Q: The target is a DUF551 domain-containing protein from Sphingomonas deserti: MEQSWRPIDDHPLPEGPLLIVSEGRCCIAVLVGGTGPEGAWQVFMDPYTDALYAWPTHWLPLPDLPDQG

The starting minibinder is: SLNITAYAKAELDQEEAEKLAKEAAEKAKSAKSVEEAAARIYDFFLKKADNKVSMVAQPLPGGRVQLVFVFRKGGERFHNVQTIRQ

Modelled complex:
């Protein structure tokens, strides 16, 4: 890692996919949310499988792709 | 918090997703623990396993639990949120 993991409350978060630490595991995720009867809600989701993650402890932006040709 | 992934019926739209989420939350309403609630919800969706559904439980203040559901039909996602007492 060229950057240190950032606490999840360290904003702003990237508007697209990011890396998160959820339950001690590194995952790719997107933040999704909306407004429901109980107010605003947010959750981190795997954009490919729709798996939902427990609230993360840390995040990183996605690294640059290798071999940028 | 607890995560599940299961499948729901193929003819899903936003109204049916909300109905399923409400039914799942009702099954969890009398559970005595988060683990029991998750087991009841998992069993409910196993019996309906025709489409993909994901859920996570997130704590709220006051001993409530927020259940966030994501349903997928084709290329579309449907969200629903239910609140239950812990």
């Amino acid at each position: 890692m060229e950057q240190s993991w950032r606490p999840i409350d360290d904003h702003p978060l990237p508007e697209g996919p990011l890396l998160i630490v959820s339950e001690g595991r590194c995952c790719i995720a997107v933040l999704v949310g909306g407004t429901g009867p109980e107010g605003a809600w947010q959750v981190f989701m795997d954009p490919y499988t729709d798996a939902l993650y427990a609230w993360p402890t840390h995040w990183l932006p996605l690294p640059d792709l290798p071999d940028q040709g | 918090s607890l995560n599940i992934t299961a499948y729901a019926k193929a003819e899903l739209d936003q109204e049916e997703a909300e109905k399923l989420a409400k039914e799942a939350a009702e099954k969890a309403k009398s559970a005595k623990s988060v683990e029991e609630a998750a087991a009841r919800i998992y069993d409910f969706f196993l019996k309906k396993a025709d489409n993909k559904v994901s859920m996570v439980a997130q704590p709220l203040p006051g001993g409530r639990v927020q259940l966030v559901f994501v349903f997928r039909k084709g290329g579309e996602r449907f969200h629903n949120v239910q609140t239950i007492r812990q």

A: All structures and binding outcomes here are computed predictions, not measurements.

Q: The first trial swaps in M55I and R77H. Binder M55 grazes target L52, while R77 lies against target M45 and D50, salt-bridges D50 and hydrogen-bonds to the P47 backbone. Is the variant predicted to bind more strongly?

A: No, more weakly, so the starting design remains the template, meaning the best design so far. No reliable bound structure emerges. Histidine is short and mostly neutral, so it may forfeit the salt bridge, though M55I could also matter.

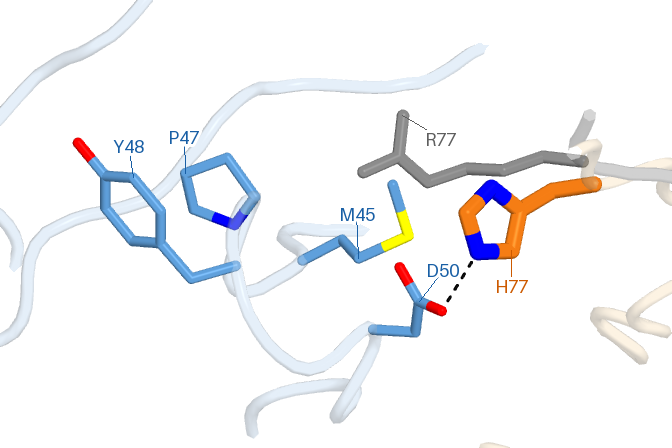
R77H near target M45, P47, Y48 and D50, with the old side chain gray, the new one orange and target residues blue. Throughout, dashed lines are the polar contacts of just the one model drawn; a bond that most other predictions lack is treated as absent in the text.

Q: Suppose V56L and R77N go in, where V56 rests on target L52 and R77 pairs with target D50. Is binding predicted to drop?

A: Yes, it is, and the template stays. The variant cannot be placed with confidence. Asparagine lacks arginine's charge and reach, and leucine may crowd target L52; either could be responsible.

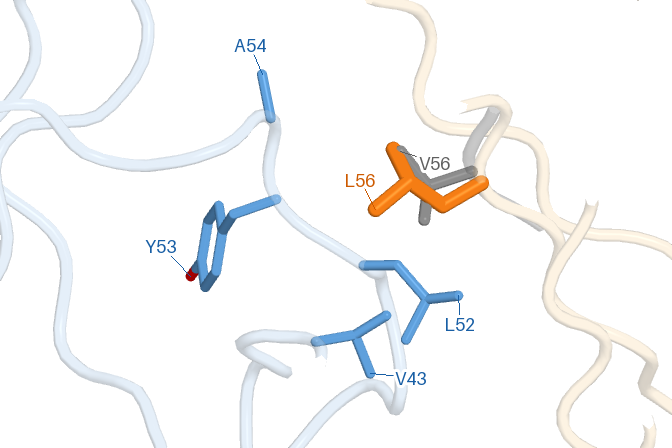
V56L beside target V43, L52, Y53 and A54.

Q: L12K changes a binder loop residue with no lasting target contact. Is modelled binding tighter or looser?

A: Much tighter, and this becomes the template. K12 makes no steady contact either. Elsewhere, binder T5 now meets target P37 and E38, hydrogen-bonding to the latter, while binder V68 and R77 stop packing against target W41 and D50, respectively. The effect is presumably indirect, as nothing at the swapped position explains it.

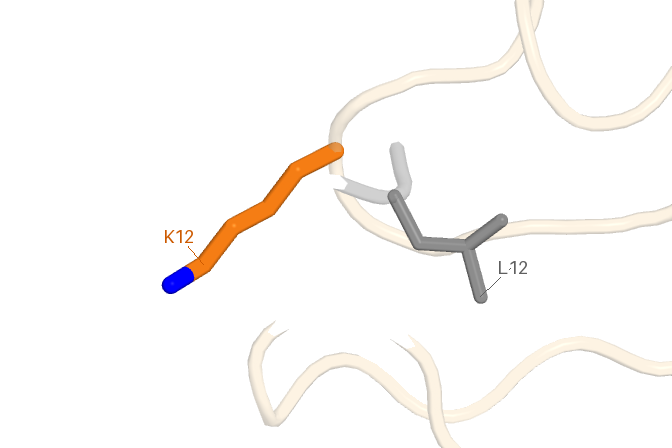
L12K, with the old binder laid onto the new pose and no target residue close enough to draw.

Q: Does S30E, at another loop position off the interface, give a stronger predicted binder?

A: No, a roughly equivalent one, so it is not kept. E30 also stays clear of the target, which probably leaves its charge little to act on.

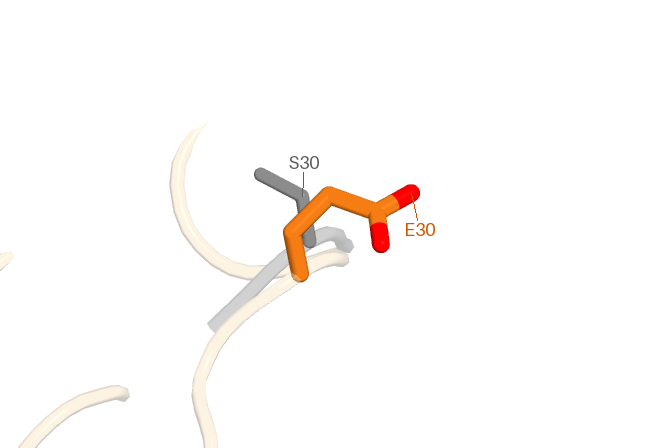
S30E, with no target residue close enough to draw.

Q: Assume S30E comes with T83V, in the binder's fourth strand, where threonine leans on target E38. Does predicted binding fall?

A: No, it rises, and both swaps join the template. V83 still touches target E38, and binder Y7 now does too. Since S30E alone is neutral, T83V likely drives the gain, perhaps because valine suits a strand and the carbon stem of the glutamate.

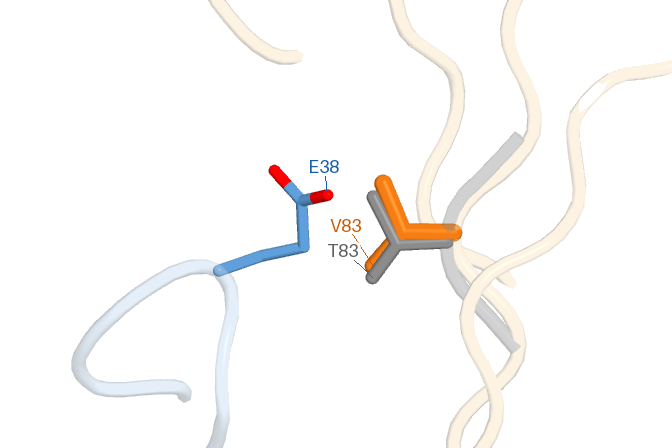
T83V beside target E38.

Q: Next are F69Y and R77Y. Binder F69 brushes target L52, and R77 contacts target M45 and salt-bridges D50. Is the prediction tighter or looser?

A: Far looser, with no dependable pose, so neither is kept. Tyrosine cannot supply a positive charge for target D50. That fits the other R77 replacements, although each comes with a second swap.

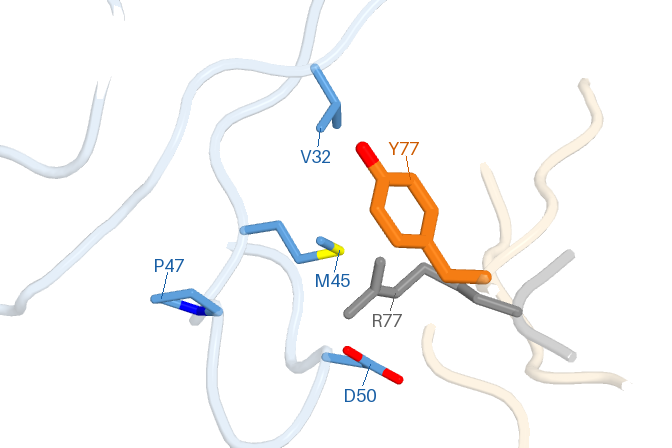
R77Y near target V32, M45, P47 and D50.

Q: Take Q14P, M55K and Q58N. Binder Q14 sits off the interface in the first helix, M55 skims target L52, and Q58 hydrogen-bonds to the backbone of target Q42. Is stronger binding expected?

A: No, weaker, and the template stands. P14 makes no steady contact and K55 still only skims target L52. The shorter N58 bonds to the backbone of target W55 instead, while binder Q66 takes over at Q42. This arrangement may be poorer, or proline may disturb the helix.

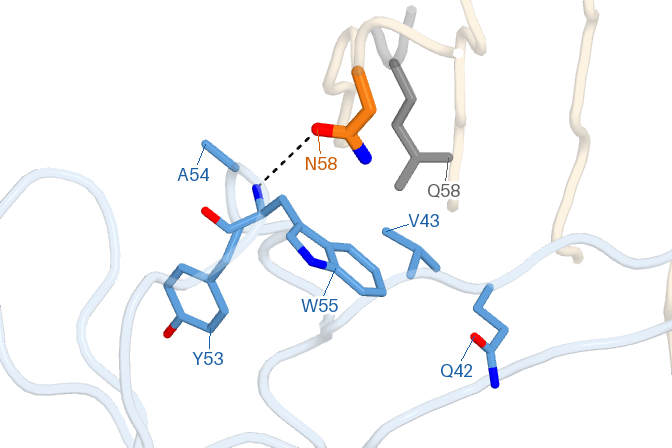
Q58N among target Q42, V43, Y53, A54 and W55.

Q: Suppose K19E, L46K and H79F are introduced. The first two are helix positions without steady target contact, while H79, in the fourth strand, lies on target V32 and W41. Is binding predicted to drop?

A: No, it stays about level, and the template is unchanged. F79 keeps both contacts and adds target M45. Phenylalanine seems suited to this nonpolar patch, but any benefit may be small or offset by the helix swaps.

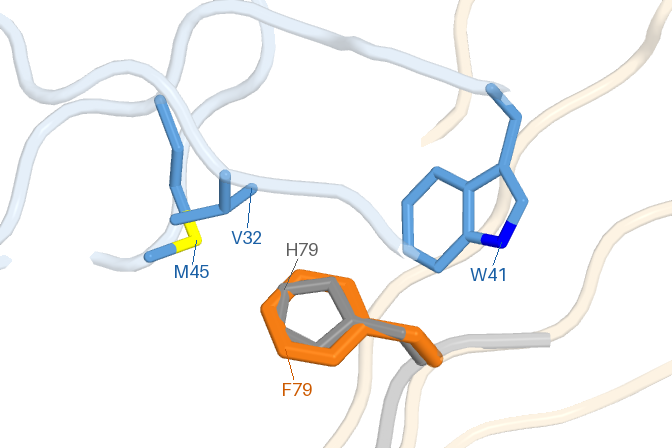
H79F against target V32, W41 and M45.

Q: What about K9L, R64K and V83F? Binder K9 lies along target W41 and hydrogen-bonds to the G33 backbone. R64 salt-bridges target E38, which V83 also touches. Is computed binding tighter or looser?

A: Looser, so all are dropped. L9 and K64 have no steady target contact, and binder Y7 leaves target E38. F83 reaches both E38 and W41 on the target, but that apparently cannot make up for the missing polar links.

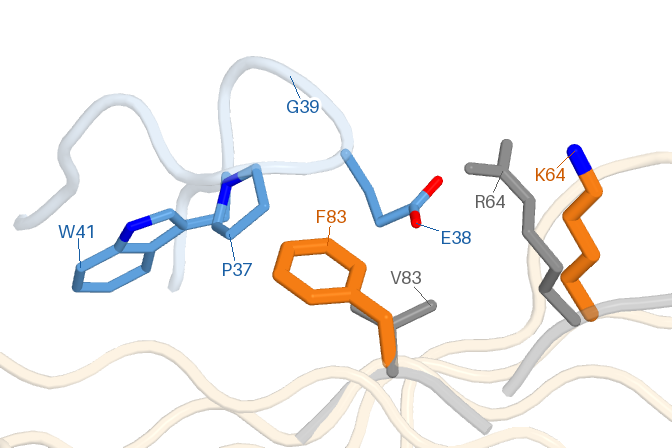
V83F and R64K near target P37, E38, G39 and W41.

Q: Now come Y7H and K52L. Y7, in the binder's first strand, covers target G36, P37, E38 and W41, and loop residue K52 hydrogen-bonds to the backbone of target T49. Is this a stronger binder in the model?

A: No, a much weaker one, and the template holds. There is no trustworthy pose to inspect. Leucine's side chain cannot donate a hydrogen bond, which is a plausible cost, but its effect cannot be separated from that of Y7H.

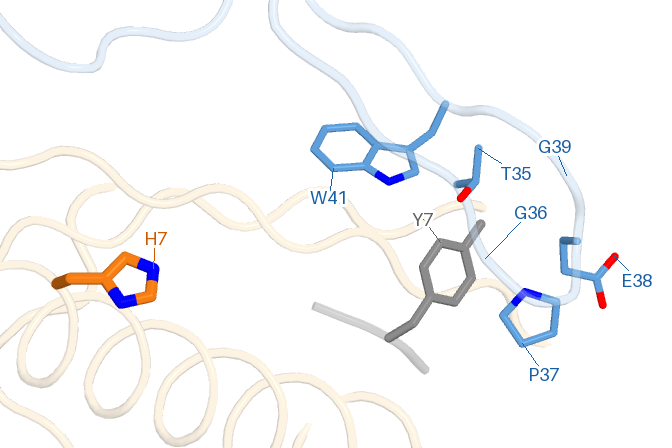
Y7H, with the variant laid onto the earlier design's pose, near target T35, G36, P37, E38, G39 and W41.

Q: Assume R64M and R72Q replace the third-strand arginines that salt-bridge target E38 and D50, respectively. Is binding expected to drop?

A: Yes, steeply, so both arginines stay. M64 hardly reaches target E38, and binder Y7 loses its contact there. Q72 still hydrogen-bonds to target D50, but without a charge. These acidic residues seem to prefer positive partners, though the share of each swap is unknown.

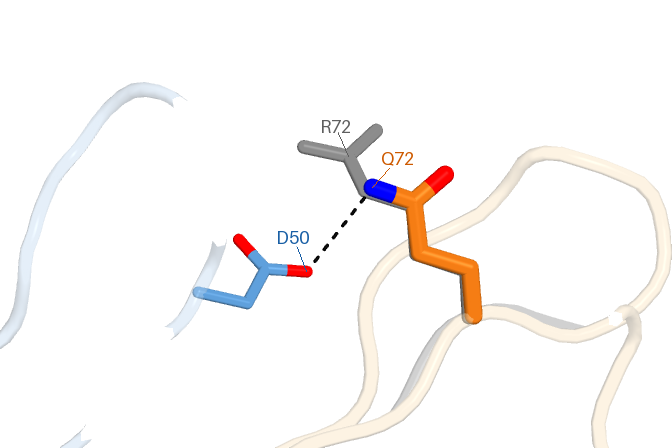
R72Q beside target D50.

Q: Another trial combines R72F, R77L and V81A. Both arginines pair with target D50, R77 also touches target M45, and V81 sits on target W41. Is the predicted hold tighter or looser?

A: Far looser, and nothing carries forward. The model finds no convincing complex. Target D50 presumably misses its positive partners, and alanine offers less surface to W41.

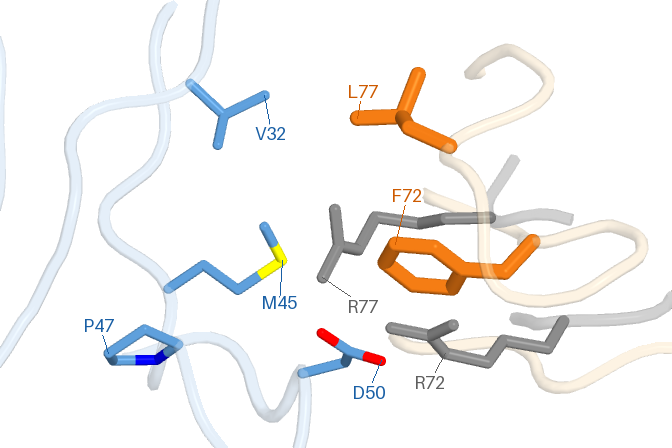
R77L and R72F near target V32, M45, P47 and D50.

Q: Consider S54G and V70E. Binder S54 hydrogen-bonds to the backbone of target D50 and touches L52, while V70, on the next strand, nestles among target M45, D50 and L52. Is predicted binding stronger?

A: No, much weaker, leaving the template as it is. G54 loses the hydrogen bond and most contact with target L52. E70 still touches target D50 and L52 but loses M45, and binder V68 shifts from target L52 to W41. Repulsion between E70 and the nearby target D50 is a likely cost, alongside the missing serine hydroxyl.

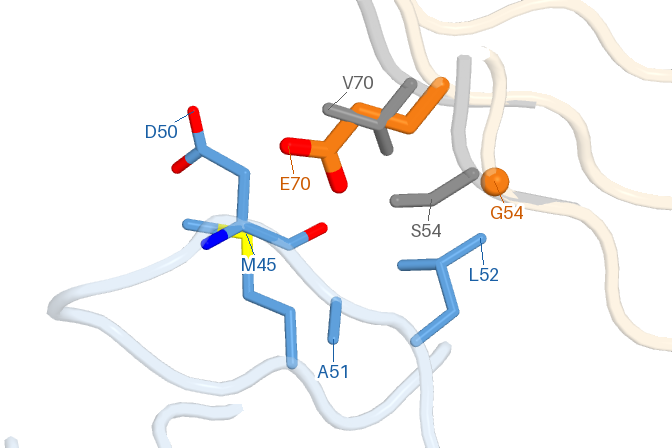
V70E and S54G by target M45, D50, A51 and L52.

Q: If V81T alone replaces the fourth-strand valine resting on target W41, does computed binding decline?

A: Yes, sharply, so valine stays. T81 makes only glancing contact with target W41. Threonine has nearly valine's shape, with a hydroxyl in place of a methyl, which suggests that the tryptophan needs a nonpolar neighbour here.

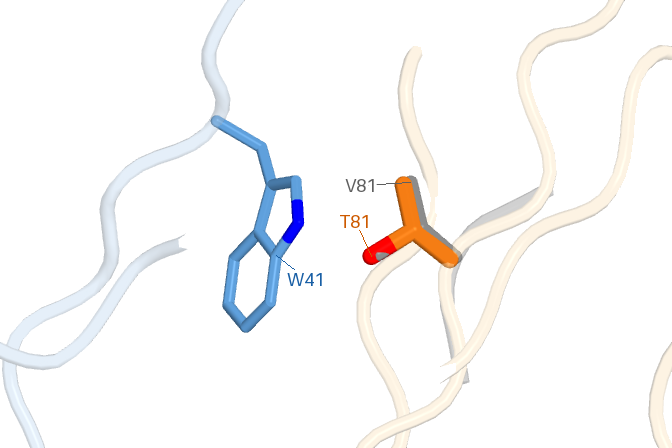
V81T beside target W41.

Q: What of Y7S, K22E and H79F? Binder Y7 spans target G36, P37, E38 and W41, K22 is a helix residue off the interface, and H79 meets target V32 and W41. Is modelled binding tighter or looser?

A: Tighter, and all three enter the template. S7 only grazes target T35, G36, P37 and W41, E22 has no steady contact, and F79 again adds target M45. Broader nonpolar packing may help, but H79F brings no net gain with its earlier partners, so the contacts do not settle which swap matters.

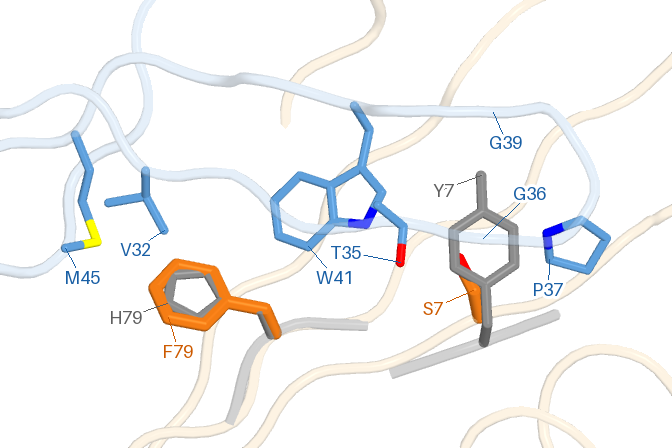
Y7S and H79F among target V32, T35, G36, P37, G39, W41 and M45.

Q: Take V56F and F79V, where binder V56 touches target L52 and F79 covers target V32, W41 and M45. Is the variant expected to bind more strongly?

A: No, far more weakly, and it is set aside. F56 adds target A54, but V79 retains only target W41. Binder S7 gains a hydrogen bond to target W41, and R77 settles against target D50. Meanwhile, binder K9 and Q58 lose their bonds to the target backbone, and T5 stops packing against target E38. Extra bulk at one site and less at the other may shift the whole sheet.

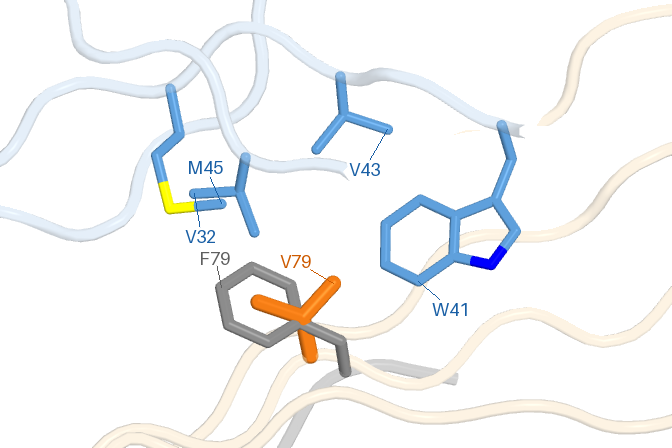
F79V near target V32, W41, V43 and M45.

Q: Which design comes out best overall?

A: The template carrying Y7S, L12K, K22E, S30E, H79F and T83V, which has a confidently modelled interface and is predicted to bind far better than the start: SLNITASAKAEKDQEEAEKLAEEAAEKAKEAKSVEEAAARIYDFFLKKADNKVSMVAQPLPGGRVQLVFVFRKGGERFFNVQVIRQ

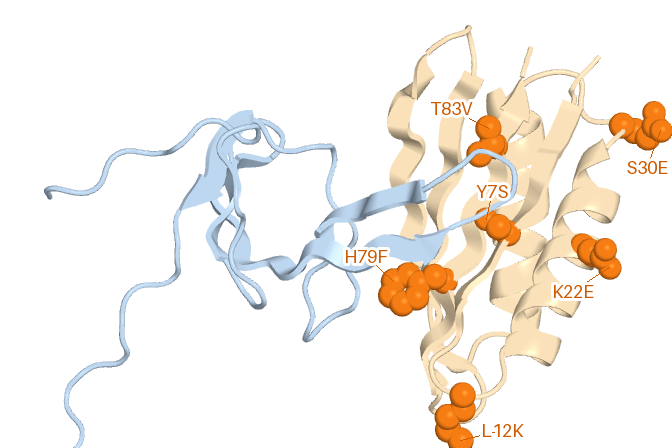
The final complex, with the target pale blue, the binder pale orange and side chains that differ from the start as orange spheres.

Q: So what does this target want from a binder?

A: The predictions favor a sheet with a nonpolar centre. Binder V56, V68 and V70 gather around target L52, F79 covers target V32, W41 and M45, and V81 rests on W41. The case for V81 is clearest, because a single swap isolates it.

Around that centre, they favor arginines facing acids: binder R64 at target E38, and R72 and R77 at target D50. Binder T5 and V83 also meet target E38, while binder K9, K52, S54 and Q58 hydrogen-bond to the backbone of target G33, T49, D50 and Q42, respectively. A small residue is acceptable at binder position 7, and lysine is strongly preferred to leucine at 12 despite making no steady contact.

They disfavor a polar side chain at binder position 81. On the less certain evidence of combined swaps, they also argue against replacing the arginines, removing those hydrogen-bond donors, enlarging V56, shrinking F79 or placing a negative charge beside target D50.